# Changing a minibinder against a Lentisphaerae hydrolase

The starting design was a 73-residue minibinder that laid its first two helices against a helix and neighbouring loops of the target, a hydrolase from Lentisphaerae bacterium ADurb.Bin242.

Target sequence: MIIAVDFDNTIARTTFPEIHDEIAGAVAALSRFQNAGHTVILWTCREGKCLDEAILWLAGRGFTPDCVNCNSEKQIAEWGTDPRKIGADVYIDDRNALCEINWKRIEEFVNRKAVVSNE

Starting binder: GLSVRVRSIIAFVRGQIGRSPRIRRMALELVERYAEELSPEILAIARRALRNPDPDQARREYDAGIARVIAAQ

Predicted complex (target, then binder):
């Protein structure tokens, strides 16, 4: 699957542009998604040096997204176009309508969805 | 030793080796934005690794180059 994830108050607690603590279990869950063969897109309003700082913060914690603020190359090839919206099977963002960020529950959801999609 | 920023760049570059040409080009752009914070030696090692399409060779050379820089600290 393709998983789009926001950074601020989704992966890390932040007071923009300042990055504070990791939200419990975020980096480990994202790493397990990649190891399971999912594509992880970092989809954030951060730009320029603020975006670089988020990318480097993740790298220092052992995680590198597959794409940053762009559609996956596979998805672009399948669609024949690169729309402005980031296309994903799952969107993880603290501003989602029914959102409470809990990475254990998010991972359980992704794993269930991956099984159904492979059936 | 190496600053937190430089160590994070080293880790970032390591994670980009073997990815698609588009991803490696984006990684090179980030490295260039931080070029003045990197020693000429680290910068050269990062550029070489990100331009090398052979992931196994790129990883070996990168790891060896970074190890030499750390040992010289």
């Amino acid at each position: 699957m393709i998983i789009a994830v926001d950074f601020d108050n989704t992966i890390a607690r932040t007071t923009f542009p300042e990055i504070h603590d990791e939200i419990a279990g975020a980096v480990a869950a994202l790493s397990r998604f990649q190891n399971a063969g999912h594509t992880v897109i970092l989809w954030t309003c951060r730009e320029g040096k603020c975006l670089d700082e988020a990318i480097l913060w993740l790298a220092g914690r052992g995680f590198t997204p597959d794409c940053v603020n762009c559609n996956s190359e596979k998805q672009i090839a399948e669609w024949g176009t690169d729309p402005r919206k980031i296309g994903a099977d799952v969107y993880i963002d603290d501003r989602n309508a029914l959102c409470e960020i809990n990475w254990k529950r998010i991972e359980e959801f992704v794993n269930r969805k991956a099984v159904v999609s492979n059936e | 030793g190496l600053s937190v920023r430089v160590r994070s760049i080293i880790a970032f570059v390591r994670g980009q080796i073997g990815r698609s040409p588009r991803i490696r080009r984006m990684a090179l752009e980030l490295v260039e934005r931080y070029a003045e914070e990197l020693s000429p030696e680290i910068l050269a090692i990062a550029r070489r690794a990100l331009r090398n399409p052979d992931p196994d060779q790129a990883r070996r050379e990168y790891d060896a180059g970074i190890a030499r820089v750390i040992a010289a600290q």

Binder S8, I9, F12, L30 and Y34 gathered around target L56, with F12 and L30 also reaching I55. Around this hydrophobic centre, binder R5, R19, R22 and R33 formed salt bridges with target E53, D66, E73 and D52, respectively.

All structures and outcomes here were computed, and none was confirmed by experiment. Each step changed the best design so far, the parent sequence, and was compared with it.

## Step 1: S8M

Binder S8, on helix 1, lay against target L56. Predicted binding after S8M was essentially unchanged, so the parent sequence stayed. Methionine also reached target W57, but the extra contact apparently added little.

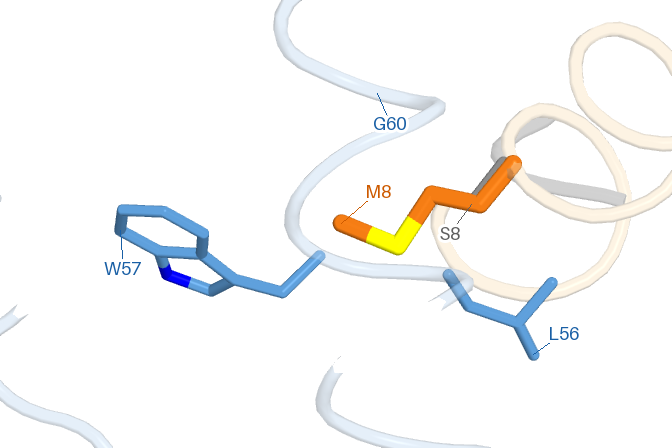
S8M, with the old side chain gray, the new one orange, and target L56, W57 and G60 blue. Each close-up shows one of several predicted models, with close polar atoms joined by dashes; the text counts only contacts that most of the models share.

## Step 2: I23M

Binder I23, on helix 2, only grazed target D66 and C67. The I23M variant was predicted to gain affinity and became the parent sequence. Methionine settled against target D66, C67 and V68, its unbranched chain probably reaching further into this loop. Binder M26 picked up target I55 and V68, and binder R22 paired with target D82, although hydrogen bonds to target N71 and E73 were lost.

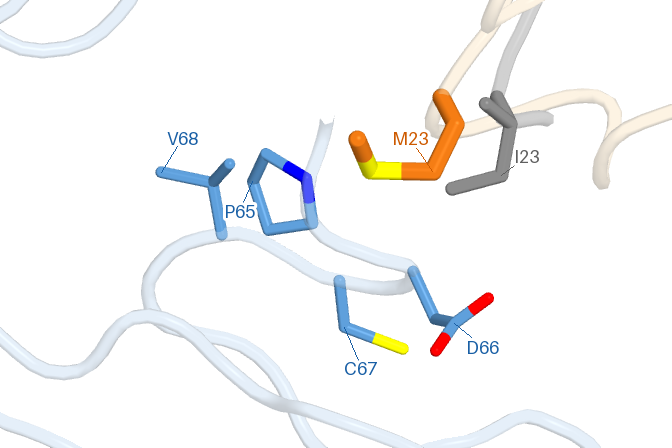
I23M beside target P65, D66, C67 and V68.

## Step 3: G15E

Binder G15, on helix 1, sat just within reach of target T64. The G15E variant bound worse in the model and was dropped. Glutamate pressed on T64 while binder A11 lost target A59, suggesting that the added bulk nudged the helix away.

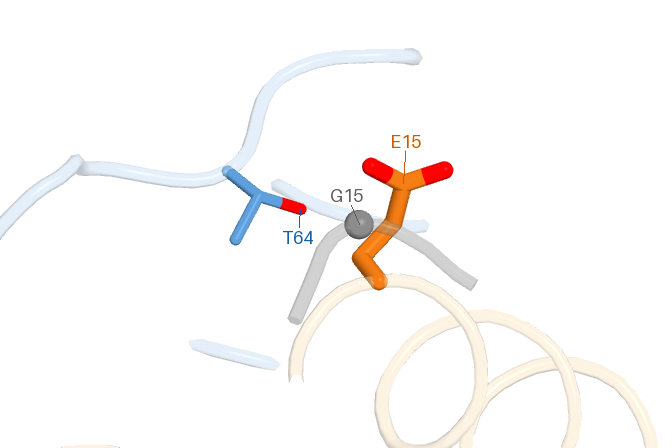
G15E beside target T64.

## Step 4: R22L

Binder R22, on helix 2, rested on target C70 and paired with D82. Computed binding after R22L was reduced, and arginine stayed. Leucine kept the C70 contact, so the missing salt bridge was the likely cost.

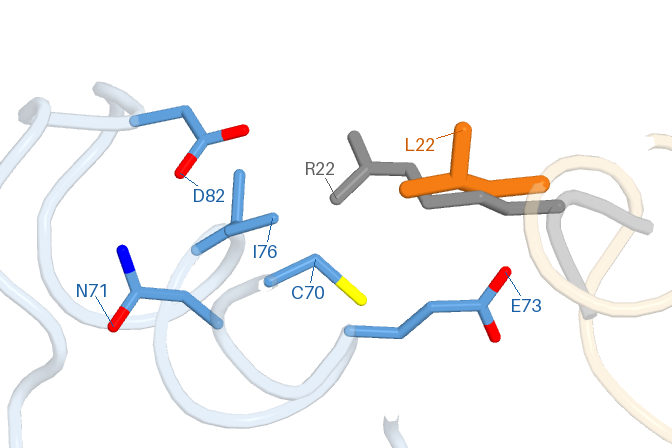
R22L with target C70, E73 and D82.

## Step 5: M23Y/Y34E

Binder M23 contacted target D66, C67 and V68, while Y34, further along helix 2, covered target D52 and L56 and hydrogen-bonded to E53. The variant was predicted to lose much of its affinity and was discarded. It could not be placed reliably on the target, so no contacts explain the loss. Tyrosine may have crowded the loop, or glutamate may have been repelled by the target's acids.

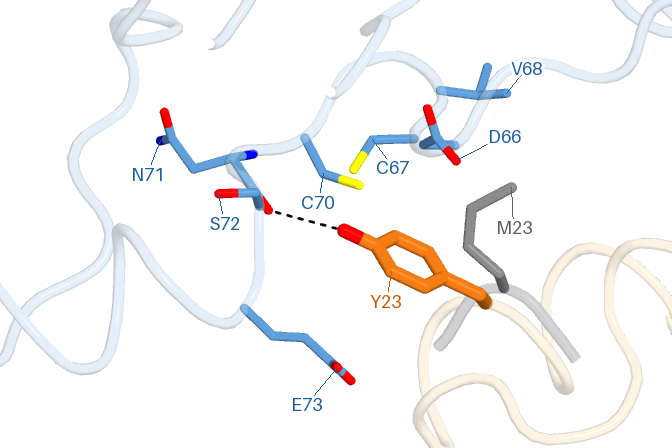
M23Y with target D66, C67, V68 and C70.

## Step 6: Q16M/A44R

Binder Q16, on helix 1, brushed target T64 and P65, and A44, on helix 3, made no lasting contact. The variant bound better in the model, and both changes were carried forward. M16 still only brushed the same residues, R44 found no steady partner, and binder M23 shifted from target D66 to C70. These contacts neither explain the gain nor assign it to one change.

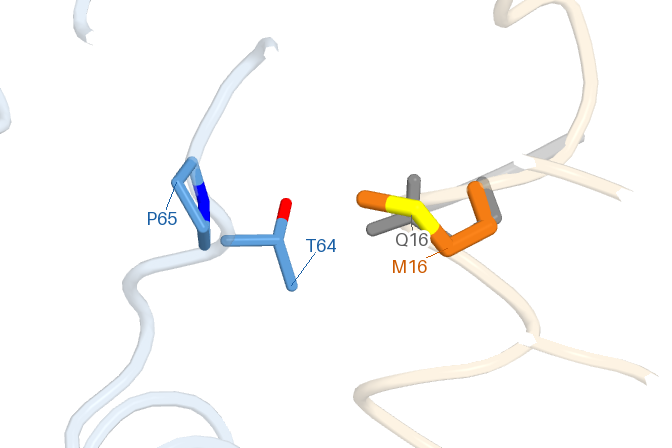
Q16M beside target T64 and P65.

## Step 7: R19Q

Binder R19, in the loop between helices 1 and 2, lay along target D66 and formed a salt bridge with it. Predicted binding after R19Q was about the same, leaving the parent sequence in place. Glutamine hydrogen-bonded to D66, suggesting that the charge pair was dispensable.

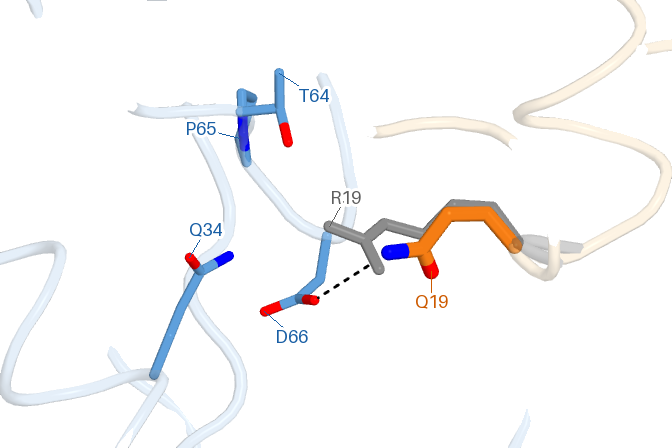
R19Q with target T64, P65 and D66.

## Step 8: R19Y

The same arginine, paired with target D66, was next changed to tyrosine. The variant was predicted to lose affinity and was set aside. Tyrosine met target P65 and D66 and hydrogen-bonded to the T64 backbone, but binder S20 and M23 lost target E73 and C70, respectively. Accommodating the ring may have displaced its neighbours.

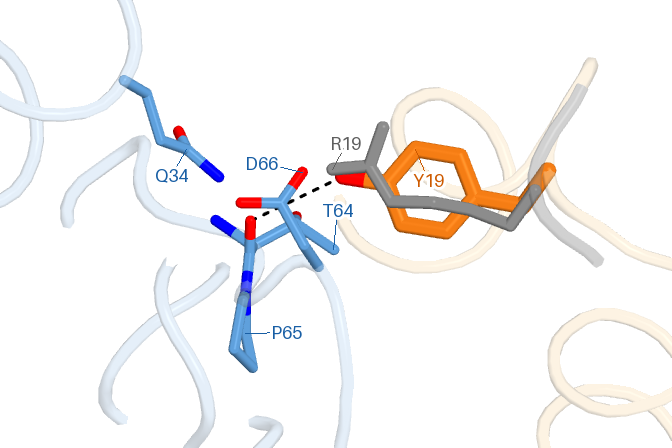
R19Y with target T64, P65 and D66.

## Step 9: S8I/F12T

On helix 1, binder S8 touched target L56, and F12 covered both I55 and L56. The variant bound far worse in the model and was rejected. Isoleucine added target G60, but threonine lost I55, and binder A11 left target A59. Removing the aromatic ring from the hydrophobic centre is a plausible cause, though neither change was tried alone.

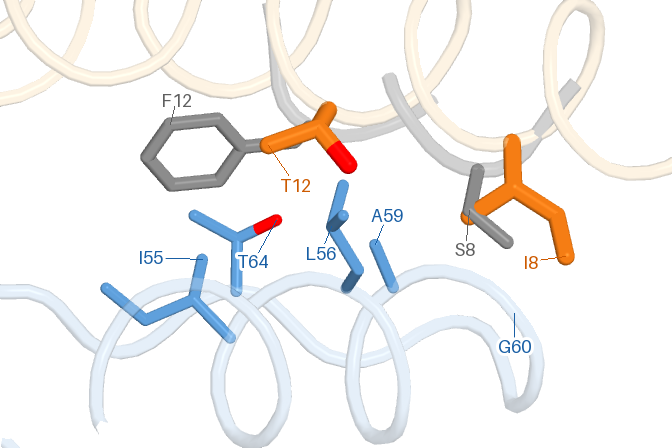
S8I/F12T with target I55, L56, A59 and G60.

## Step 10: M23R

Binder M23 lay against target C67, V68 and C70. Computed binding after M23R fell sharply, so methionine stayed. Arginine abandoned all three for a hydrogen bond to the target D66 backbone and a salt bridge with E73, and binder R22 lost target D82. The new polar contacts apparently could not replace the nonpolar packing.

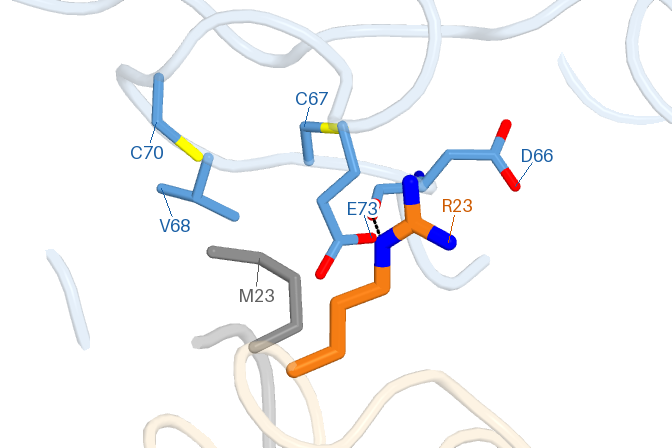
M23R with target D66, C67, V68, C70 and E73.

## Step 11: M23I

This change restored the original isoleucine where binder M23 spanned target C67, V68 and C70. The variant was predicted to lose affinity and was not kept. Isoleucine held only C67, supporting the idea that methionine's reach mattered.

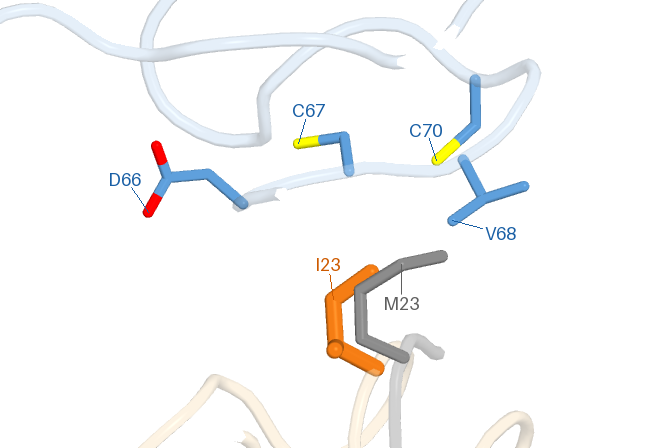
M23I with target C67, V68 and C70.

## Step 12: I9M/F12Q

Binder I9 and F12 shared target L56 from helix 1, with F12 also on I55. The variant bound worse in the model and was dropped. Both new residues kept L56, but glutamine traded I55 for target A59. As in step 9, this hinted at a need for the ring without isolating it.

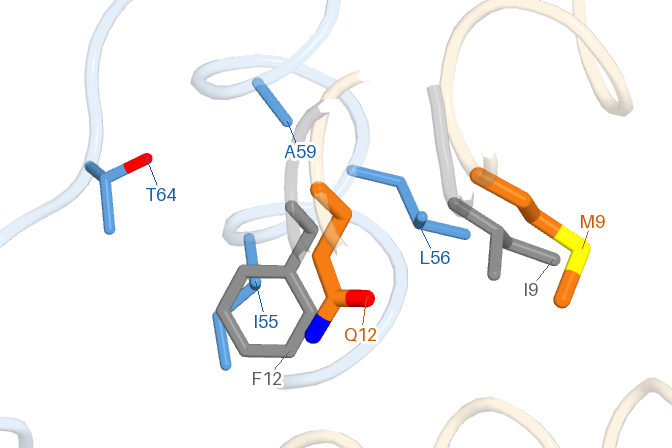
I9M/F12Q with target I55, L56 and A59.

## Step 13: R19L

Leucine replaced binder R19, the salt-bridge partner of target D66. Predicted binding after R19L was roughly unchanged, and the parent sequence stood. Leucine still leaned on D66, so even a hydrogen bond seemed optional here.

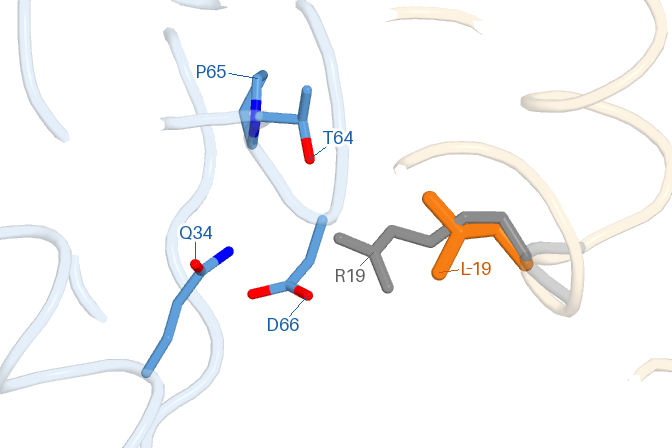
R19L with target T64, P65 and D66.

## Step 14: S8A

Binder S8, against target L56, was trimmed to alanine. The variant was expected to keep about the affinity of the parent sequence, which was retained. Alanine made the same contact, suggesting that the hydroxyl contributed little.

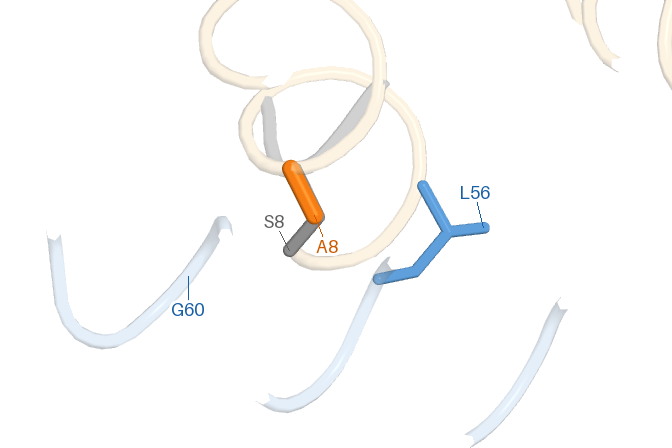
S8A beside target L56 and G60.

## Step 15: M26I/R33F

On helix 2, binder M26 spanned target I55 and V68, while R33 lay along target K49 and paired with D52. The variant bound much worse in the model and was discarded. Isoleucine made no stable contact, and phenylalanine merely skimmed D52. The lost packing, the lost salt bridge or both could have been responsible.

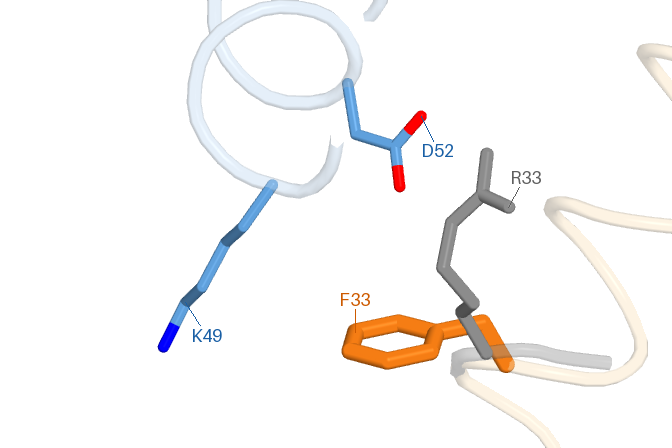
R33F beside target K49 and D52.

## Step 16: L30N

Binder L30, on helix 2, sat against target D52 and L56. Computed binding after L30N was greatly reduced, so leucine stayed. Asparagine hydrogen-bonded to D52 but let go of L56, probably a poor exchange at a hydrophobic site, where an amide pays to shed its water.

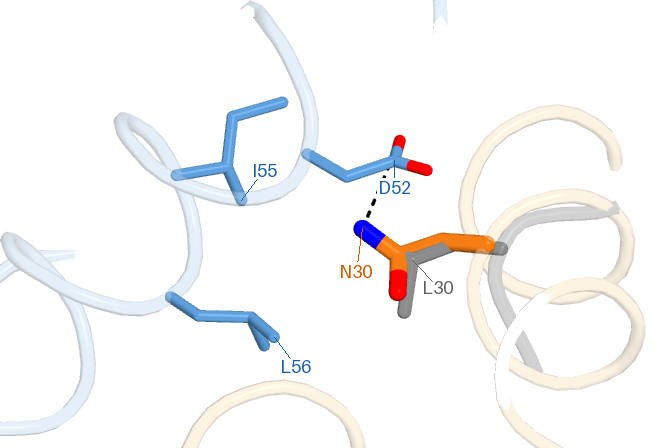
L30N with target D52, I55 and L56.

## Step 17: R5M/G15A

On helix 1, binder R5 paired with target E53, and G15 lightly touched target T64. The variant was predicted to lose affinity and was set aside. Methionine found no steady partner, alanine pressed on T64, and binder A11 and R19 lost target A59 and D66, respectively. The A59 loss echoed G15E and suggested crowding, but the broken salt bridges may also have mattered.

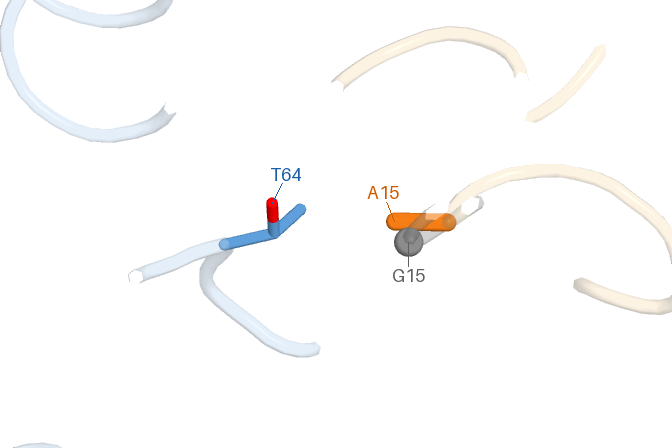
G15A beside target T64.

## Step 18: R5Q/R33H

Binder R5 and R33 formed salt bridges with target E53 and D52, respectively. The variant bound far worse in the model and was rejected. Glutamine made no lasting contact, and histidine offered D52 only a hydrogen bond. These adjacent acids probably favor positive partners, though each arginine's share is unknown.

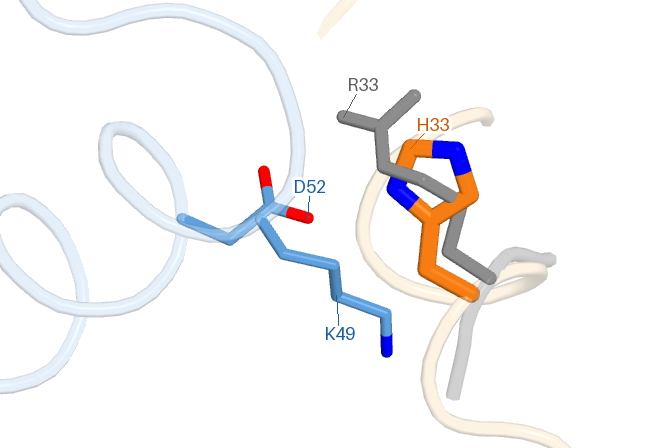
R33H beside target K49 and D52.

## Step 19: R19K

Binder R19, still paired with target D66, was changed to lysine. Predicted binding after R19K improved, and the change was kept. Lysine preserved both the packing and the salt bridge, while binder M23 lost target C70, so the contacts do not explain the gain. Its smaller charged group may have suited this spot better than arginine's.

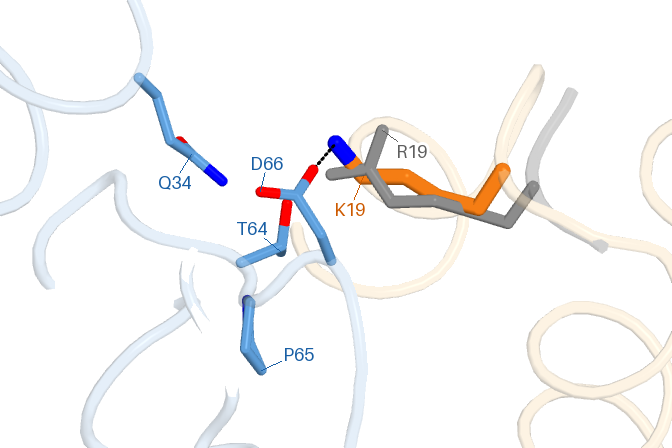
R19K with target T64, P65 and D66.

## The resulting design: Q16M/R19K/I23M/A44R

The best design carried Q16M/R19K/I23M/A44R. It was predicted to bind far better than the starting design, with a confidently modelled interface.

Final binder: GLSVRVRSIIAFVRGMIGKSPRMRRMALELVERYAEELSPEILRIARRALRNPDPDQARREYDAGIARVIAAQ

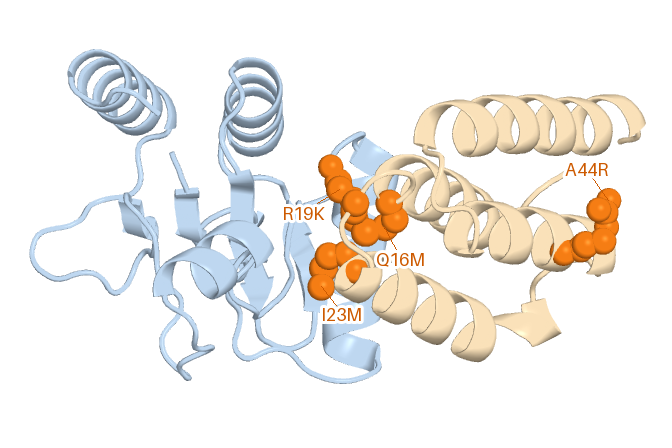
The final complex, with the target pale blue, the binder pale orange and the changed side chains as orange spheres.

## What this target wants from a binder

The predictions favor hydrophobic cover over target I55 and L56, supplied here by binder I9, F12, M26, L30 and Y34. The evidence is cleanest for L30, since the others were changed only in pairs. Against the target loop around C67 and V68, they favor a long, flexible, nonpolar side chain at binder position 23, where methionine beat isoleucine and far outdid arginine.

At the rim, they favor positive residues facing the target's acids: binder R22 at target D82, probably binder R33 at target D52, and binder K19 at target D66. At position 19, glutamine and leucine roughly matched arginine, while tyrosine fell short. Binder position 8 accepted serine, alanine or methionine, and M16 and R44 were supported only as a pair.

The predictions argue against polar replacements in the hydrophobic centre, against removing the charges facing target D52, E53 and D82, and probably against enlarging binder G15.